Nanobody Designs Against a Colicin D Immunity Protein Domain: Effects of Sequence Swaps

The target is a colicin D immunity protein domain-containing protein from the Rhizobium/Agrobacterium group.

Target sequence: MKKIDDLIASVQSIHGRYAAGRMERETVREWVLGLGGYPSPFAEALAIAMDWFRGKHDLDAEDLKTRDLAVLKAIAEAAET

Starting nanobody, numbered sequentially from its first residue: DVQLVESGGGLVQPGGSLRLSCAASGRTFSNYHMGWFRQAPGKAREFVVAISRRGTTYDAVSLEGRFTISRDNAKNTVYLQINSLRPEDTAVYYCASAEFNIWLIFLGHRGELYWGQGTLVTVSS

Predicted starting complex, target first:
Amino acid sequence: MKKIDDLIASVQSIHGRYAAGRMERETVREWVLGLGGYPSPFAEALAIAMDWFRGKHDLDAEDLKTRDLAVLKAIAEAAET
Amino acid sequence: DVQLVESGGGLVQPGGSLRLSCAASGRTFSNYHMGWFRQAPGKAREFVVAISRRGTTYDAVSLEGRFTISRDNAKNTVYLQINSLRPEDTAVYYCASAEFNIWLIFLGHRGELYWGQGTLVTVSS
């Protein structure tokens, strides 16, 4: 299983920095959309996360951040399976 | 189908604490992702917290960590601990569950969730 443990660590780091206001949303979005090369079933979970960040959302800033952070945490949870 | 019944709501003073329970019946509880939502009068139902089947928790940023979800799979029950209660926490609190897919709880796919009937929490002096 190539790089799953590295991905988990990276996602957790990005989640923490974004939560703390130390990373801009566009940087998080670009990082997520650059992921790839993972096998099923993780690839399906990752596709859901990528669709979220690819889309435009008409949400207030706190609601958007809540969902972004949940998506990042859910990537890590799916990778641990 | 799963059936969800919330309990523990009531009248509390600001600054107080309250623990809500959600008892699940029907299908195997341990396969379900669980969450709490709330709906204040005249407002849309909003996400509060969720817990995955494996125990990972998710919470709304605006609630500042005052809301803690936990689960007891042996009792088919999920809990919501609410601390430092404020008048703006007044709402009907709903338990919700999702089979297979935690994303349904926090990305807004409400028609695919199983819902309880709600329990009223009133925060007033």

Structures and outcomes here are computed, not measured: each effect on binding is inferred from how a structure prediction model rated the interface, and real binding is unknown.

1. The first design carried T56G + D59A, two swaps in CDR2 of the starting nanobody. Together they are computed to be strongly unfavorable, so the starting nanobody remained the best design so far. Its T56 packed against target K73 and E77 and hydrogen-bonded to E77, while D59 made only slight contact with target T66. The model could not place the variant with confidence, so no new contacts can be read. Glycine has no side chain with which to replace those of T56, which may be part of the loss, but the two swaps were not separated.

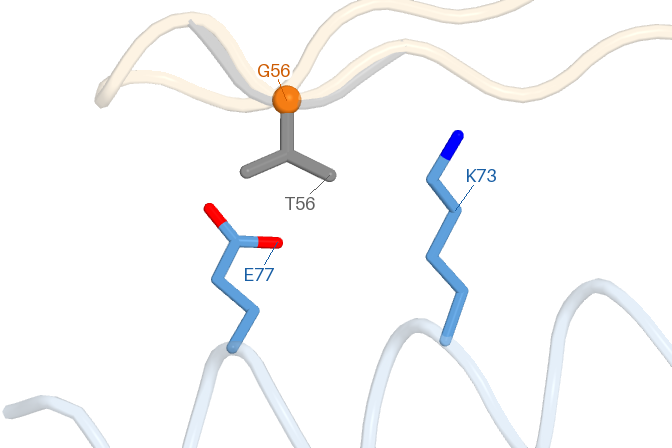
T56G laid onto the earlier design's pose, with the old side chain in gray, the new one in orange and target residues K73 and E77 in blue. In every panel, a dashed line is a polar contact in that particular model; a bond that most other predictions lack is treated as absent in the text.

2. The next design combined Y58L in CDR2 with I102F in CDR3. The modelled interaction gets much weaker, and the starting nanobody was kept. Y58 had lain against target A70, K73 and A74 and hydrogen-bonded to E77; I102 had only grazed A74. No reliable position was predicted for the variant. Leucine is nonpolar and cannot form the side-chain hydrogen bond that tyrosine made to E77, a plausible cost, although the larger phenylalanine at 102 may have contributed too.

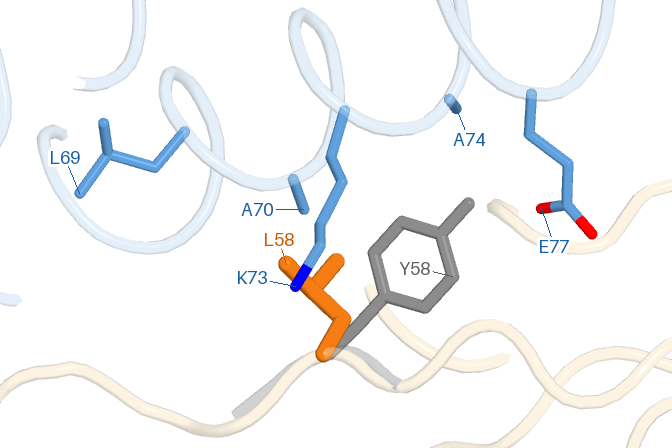
Y58L laid onto the earlier design's pose, with target residues L69, A70, K73, A74 and E77.

3. T56R + L107R placed an arginine in CDR2 and another in CDR3. This pair is computed to be highly unfavorable, leaving the starting nanobody in place. Before the change, T56 touched target K73 and E77, and L107 packed against target W52 and V71. The variant had no dependable predicted pose. Arginine at 56 would put a positive charge near K73, which may repel it, but E77 is also close by, and the test cannot say which arginine did the harm.

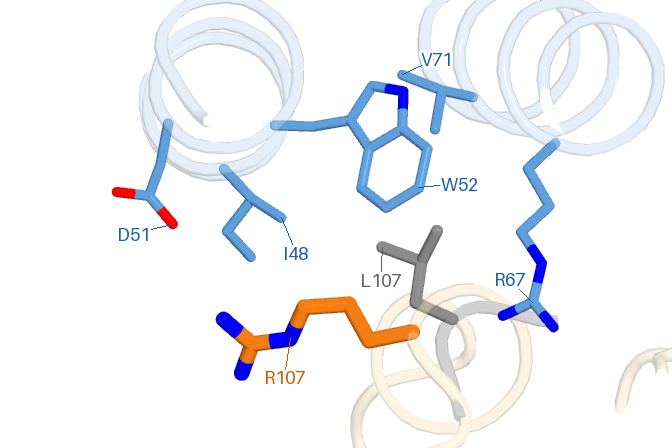
L107R, with target residues I48, D51, W52, R67 and V71.

4. R53K + W103F + L107E changed one CDR2 residue and two in CDR3. The modelled interaction again gets far weaker, and nothing was carried forward. R53 had no steady contact with the target. W103 covered target A45, I48, A49, V71 and A74, and L107 met W52 and V71. With the variant's placement uncertain, the fate of these contacts is unknown. Glutamate is a poor stand-in for leucine's nonpolar contacts unless it finds a charged partner, and none was confidently modelled; the share of each swap remains open.

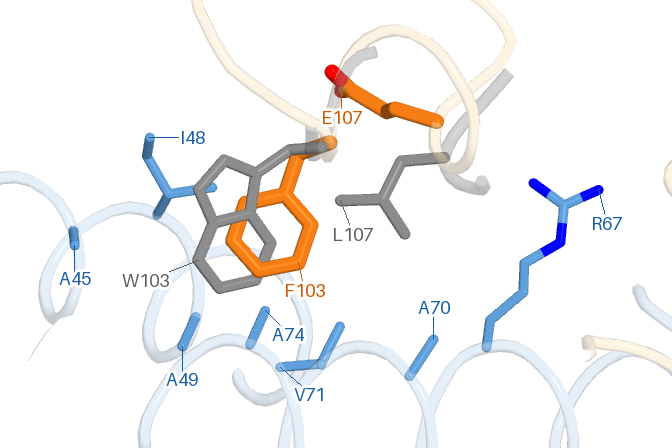
W103F and L107E laid onto the earlier design's pose, with target residues A45, I48, A49, R67, A70, V71 and A74.

5. T56G + Y58A + L107E, two swaps in CDR2 and one in CDR3, is computed to be strongly unfavorable. The starting nanobody still stood as the best design so far. All three original side chains had met the target: T56 at K73 and E77, Y58 at A70, K73, A74 and E77, and L107 at W52 and V71. No trustworthy pose emerged for the variant. Y58A removes both a large aromatic ring and a hydrogen-bonding group, a likely contributor, but the combination hides its individual effect.

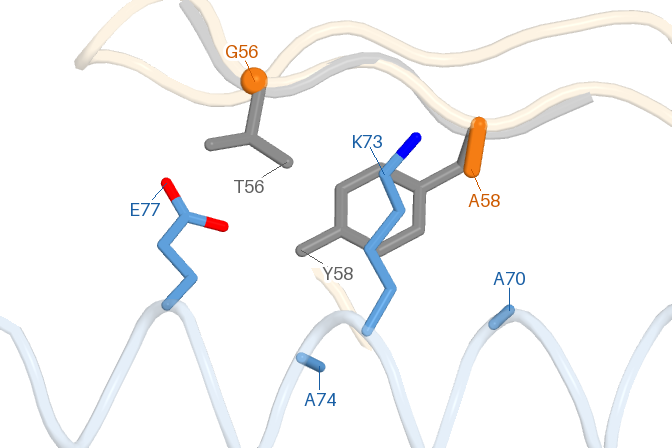
Y58A and T56G laid onto the earlier design's pose, with target residues A70, K73, A74 and E77.

6. T56S + W103L + F106I, one CDR2 swap and two in CDR3, is computed to be favorable. The improvement is clear, and all three swaps were carried forward in the new best design. S56 made only light contact with target K73 and E77. L103 kept A45, V71 and A74 but gave up I48 and A49, while I106 stayed against A70, lost V71 and gained a hydrogen bond from its backbone to target R67. Elsewhere, the binder's R54 formed a salt bridge with target E80, V61 moved from K65 to D63, and N101 reached A45; F47 lost its contact with T66, and V61 its backbone hydrogen bond there. The new pairing of opposite charges may have helped, but no single swap can be credited.

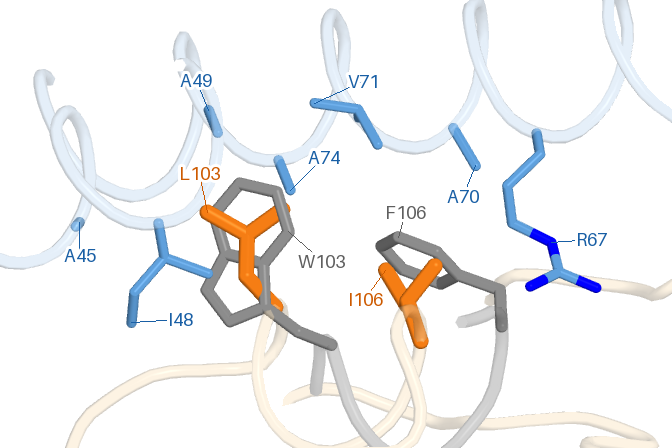
W103L and F106I, with target residues A45, I48, A49, R67, A70, V71 and A74.

7. F100N + L107I, both in CDR3, came next, and the modelled interaction gets stronger, again by a clear step. Both swaps were kept. Residue 100 had no steady contact with the target as phenylalanine or as asparagine. At 107, leucine had packed against target W52, R67 and V71, whereas isoleucine met I48 and W52. The binder's F47 also gained contact with R67, and L103 with A49. Asparagine, being polar, may suit a position that does not press on the target, but the contacts do not show which swap mattered more.

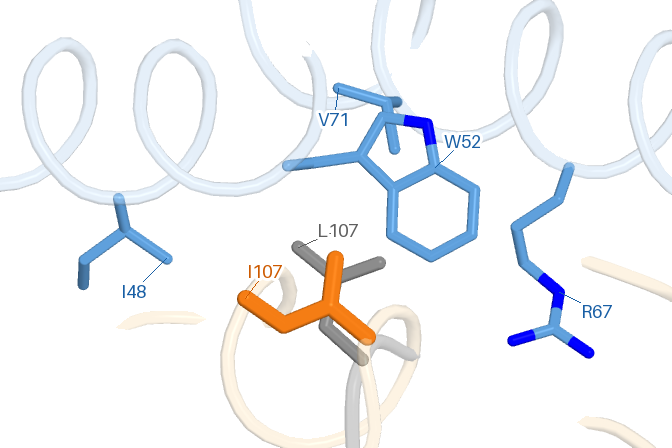
L107I, with target residues I48, W52, R67 and V71.

8. S52K in CDR2 was paired with L103I in CDR3. This design is computed to be unfavorable, though not drastically so, and the best design so far was unchanged. The hydrogen bond from S52 to target E77 became a salt bridge from K52, and I103 held the same five target residues as L103: A45, I48, A49, V71 and A74. The backbones of R45 and I107 also gained hydrogen bonds to R67. Against this, R54 lost its salt bridge with E80, Y58 lost A70, and V61 lost D63. The new positive charge at 52 may have disturbed the nearby R54 pairing; the contacts at 103 offer no explanation.

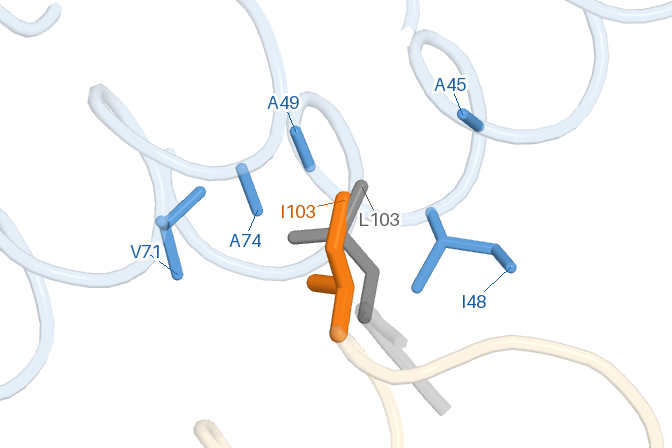
L103I, with target residues A45, I48, A49, V71 and A74.

9. R54Q in CDR2 and I107P in CDR3 were tried together. The modelled interaction gets far weaker, and both swaps were dropped. R54 had formed a salt bridge with target E80, and I107 had packed against I48 and W52. The variant could not be positioned reliably. Glutamine is uncharged and cannot restore the salt bridge, a probable loss, while proline's rigid backbone may have added to the damage.

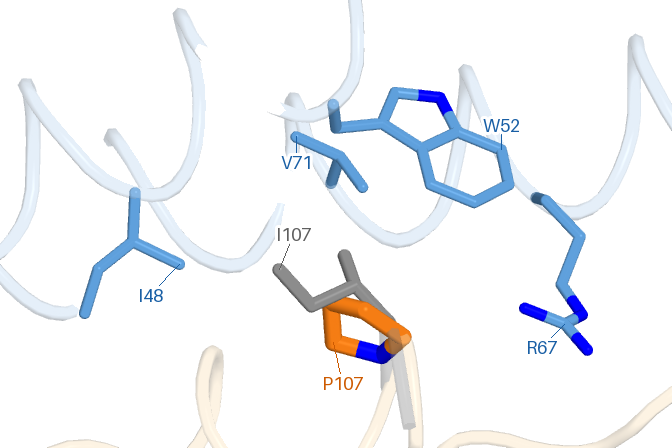
I107P, with target residues I48, W52, R67 and V71.

10. S56E + I106A, in CDR2 and CDR3 respectively, is computed to be strongly unfavorable, so the best design so far was retained. S56 had been hydrogen-bonded to target E77. I106 had packed on A70, with its backbone hydrogen-bonded to R67. The model gave no firm placement afterwards. Glutamate at 56 would set a negative charge near that of E77, and repulsion is a reasonable inference, but the shorter alanine side chain at 106 could also have cost packing.

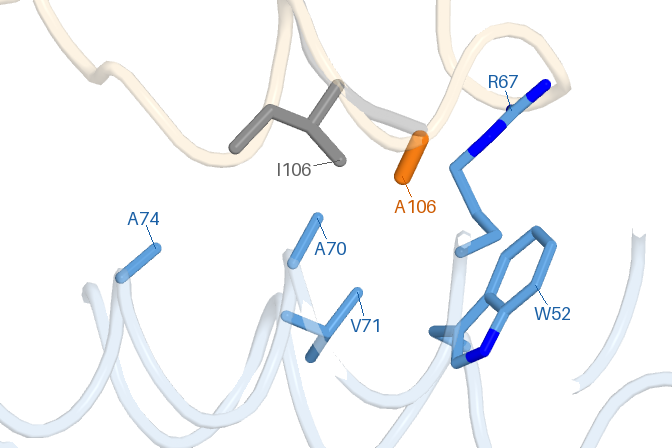
I106A laid onto the earlier design's pose, with target residues W52, R67, A70, V71 and A74.

11. S52N + R54Y + L104M made two changes in CDR2 and one in CDR3. The modelled interaction gets much weaker, and none was adopted. N52 kept the hydrogen bond to target E77, and M104 still packed on I48, as leucine had. Y54, however, had no steady contact where R54 had paired with E80. Tyrosine lacks arginine's positive charge, so the missing salt bridge is the most visible explanation, though the swaps were not tested apart.

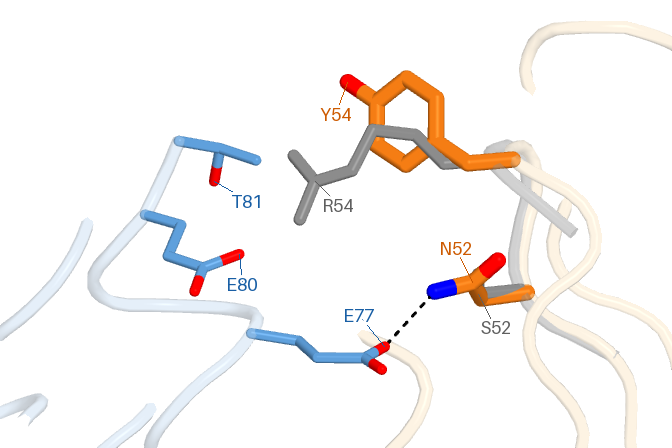
R54Y and S52N, with target residues E77, E80 and T81.

12. R54G in CDR2 and L103P in CDR3 formed the next pair, which is computed to be highly unfavorable. The best design so far did not change. The pair replaced the arginine that bridged to target E80 and the leucine that packed across A45, I48, A49, V71 and A74. The variant's pose was too uncertain to interpret. Glycine cannot supply the lost charge, and proline offers a different, more rigid shape; either could have contributed.

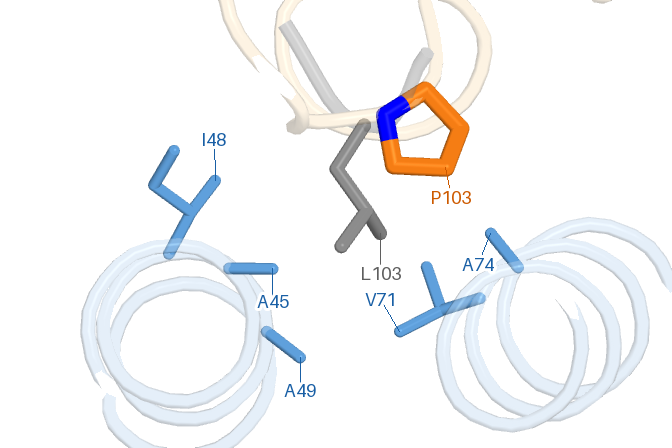
L103P laid onto the earlier design's pose, with target residues A45, I48, A49, V71 and A74.

13. I107R + E112D, both in CDR3, is computed to be favorable, with a clear gain, and the pair was carried into a new best design. R107 kept the contact with target I48, gave up W52 and formed a salt bridge with D51. Residue 112 had no steady contact before or after, and its negative charge was preserved. The attraction between R107 and D51 plausibly accounts for much of the gain, though a contribution from E112D cannot be excluded.

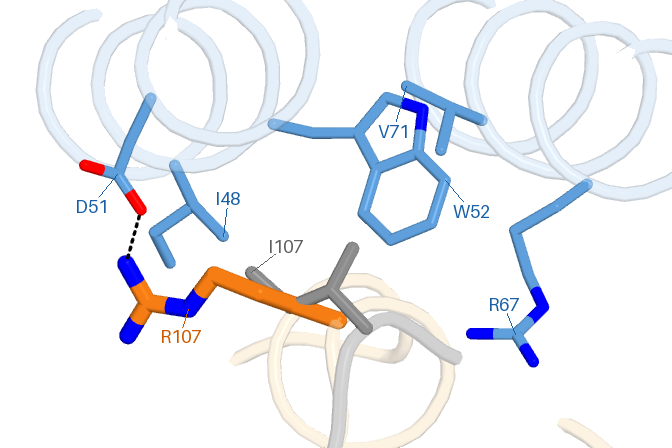
I107R, with target residues I48, D51, W52, R67 and V71.

14. S56G in CDR2 was combined with L103I in CDR3. The modelled interaction gets far weaker, and the best design so far was kept. Residue 56 only brushed target E77 in either form. I103 retained I48, A49, V71 and A74 but lost A45. The larger changes lay elsewhere: R54 lost its salt bridge with E80, and R107 lost both D51 and I48, turning instead to W52 and a backbone hydrogen bond to R67. N101 also gained I48. Losing two charge pairs probably outweighed these gains, but how the swaps caused it is unclear.

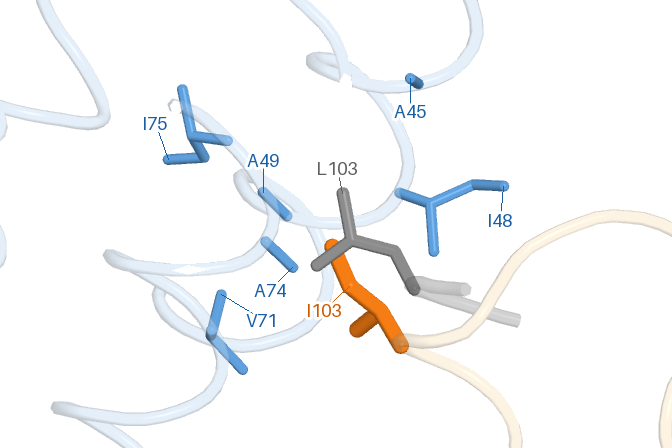
L103I, with target residues A45, I48, A49, V71, A74 and I75.

15. I102P + L103V altered neighboring CDR3 positions. The pair is computed to be strongly unfavorable and was not carried forward. P102 lost the contact that I102 had made with target A74, and V103 kept I48, A49 and V71 but not A45 or A74. R54 again lost E80, N101 exchanged A45 for I48, and L104 let go of I48. R107 gained W52 and a backbone hydrogen bond to R67. Valine is smaller than leucine, which fits the reduced packing at 103, although proline may have disturbed the loop as well.

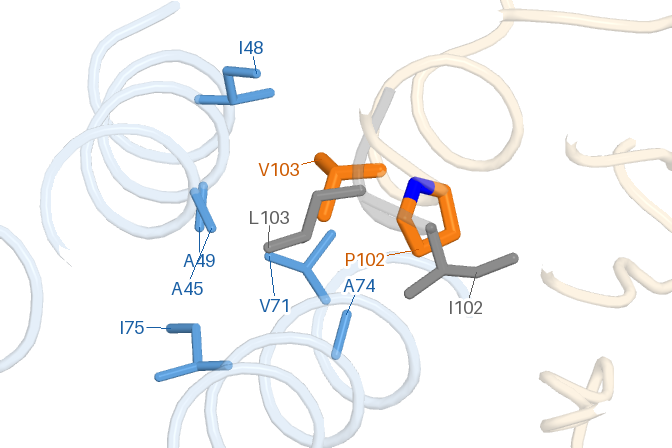
L103V and I102P, with target residues A45, I48, A49, V71, A74 and I75.

16. N101Y + L103V + R107T placed three swaps in CDR3. The modelled interaction gets much weaker, and the best design so far stood. N101 had touched target A45, L103 had covered A45, I48, A49, V71 and A74, and R107 had packed on I48 and bridged to D51. The variant was left without a confident placement. Threonine carries no charge and cannot keep the salt bridge with D51, one likely cost among three possible ones.

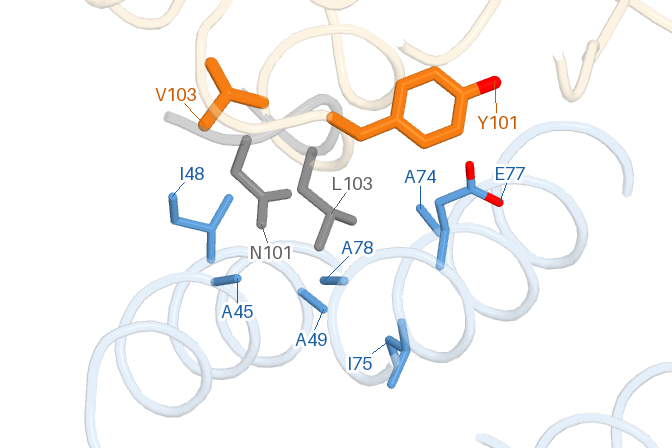
L103V and N101Y, with target residues A45, I48, A49, A74, I75, E77 and A78.

17. D59N in CDR2 and I102W in CDR3 were tested together and are computed to be highly unfavorable. Neither was kept. D59 had made only marginal contact with target T66, while I102 had packed on A74. No secure pose was predicted. Tryptophan is much bulkier than isoleucine and may not fit beside A74, but the result does not exclude a penalty from D59N.

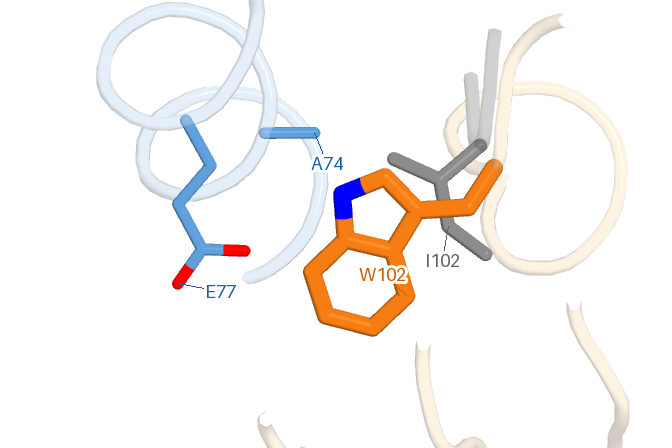
I102W, with target residues A74 and E77.

The overall best was the design from paragraph 13, which differs from the starting nanobody by T56S + F100N + W103L + F106I + L107R + E112D. Its modelled interaction is far stronger than that of the start.

Final nanobody sequence: DVQLVESGGGLVQPGGSLRLSCAASGRTFSNYHMGWFRQAPGKAREFVVAISRRGSTYDAVSLEGRFTISRDNAKNTVYLQINSLRPEDTAVYYCASAENNILLIIRGHRGDLYWGQGTLVTVSS

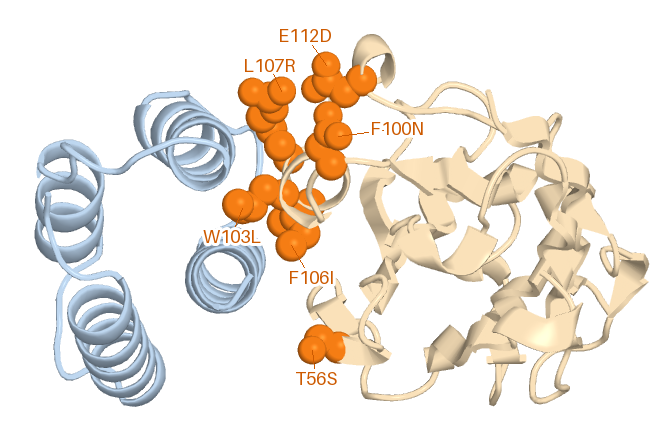
The whole final complex, with the target in pale blue, the binder in pale orange and the side chains that differ from the start as orange spheres.

The predictions favor a binder that joins a nonpolar CDR3 patch to well-placed charges and hydrogen bonds. At the center, L103 packs across target A45, I48, A49, V71 and A74. Leucine arrived there in a favorable combination, whereas every design with phenylalanine, isoleucine, valine or proline at 103 fared worse. Other swaps were always present, so the preference is suggestive, and isoleucine's contacts were sometimes nearly the same. Around it, I102 sits against A74, L104 against I48 and I106 against A70; compact nonpolar side chains are the safer choice at these positions.

Charge matters at the edges. R54 pairs with target E80, and no design that replaced it improved. R107 pairs with D51, but arginine at 107 also appeared in an early unfavorable design alongside T56R, so its value probably depends on its surroundings. Isoleucine also served at 107, while glutamate, proline and threonine appeared only in unfavorable combinations.

In CDR2, Y58 offers both an aromatic surface for A70, K73 and A74 and a hydrogen bond to E77; leucine and alanine there accompanied large losses. S52 also hydrogen-bonds to E77, and neither lysine nor asparagine came with a gain. At 56, a small polar residue is favored: serine was accepted, while glycine, arginine and glutamate all appeared in strongly unfavorable designs.

The predictions therefore advise against removing the positive charge at 54, adding negative charge beside E77, or placing proline in the CDR3 contact region. Because no swap was tested alone, these are preferences to check individually, not settled rules.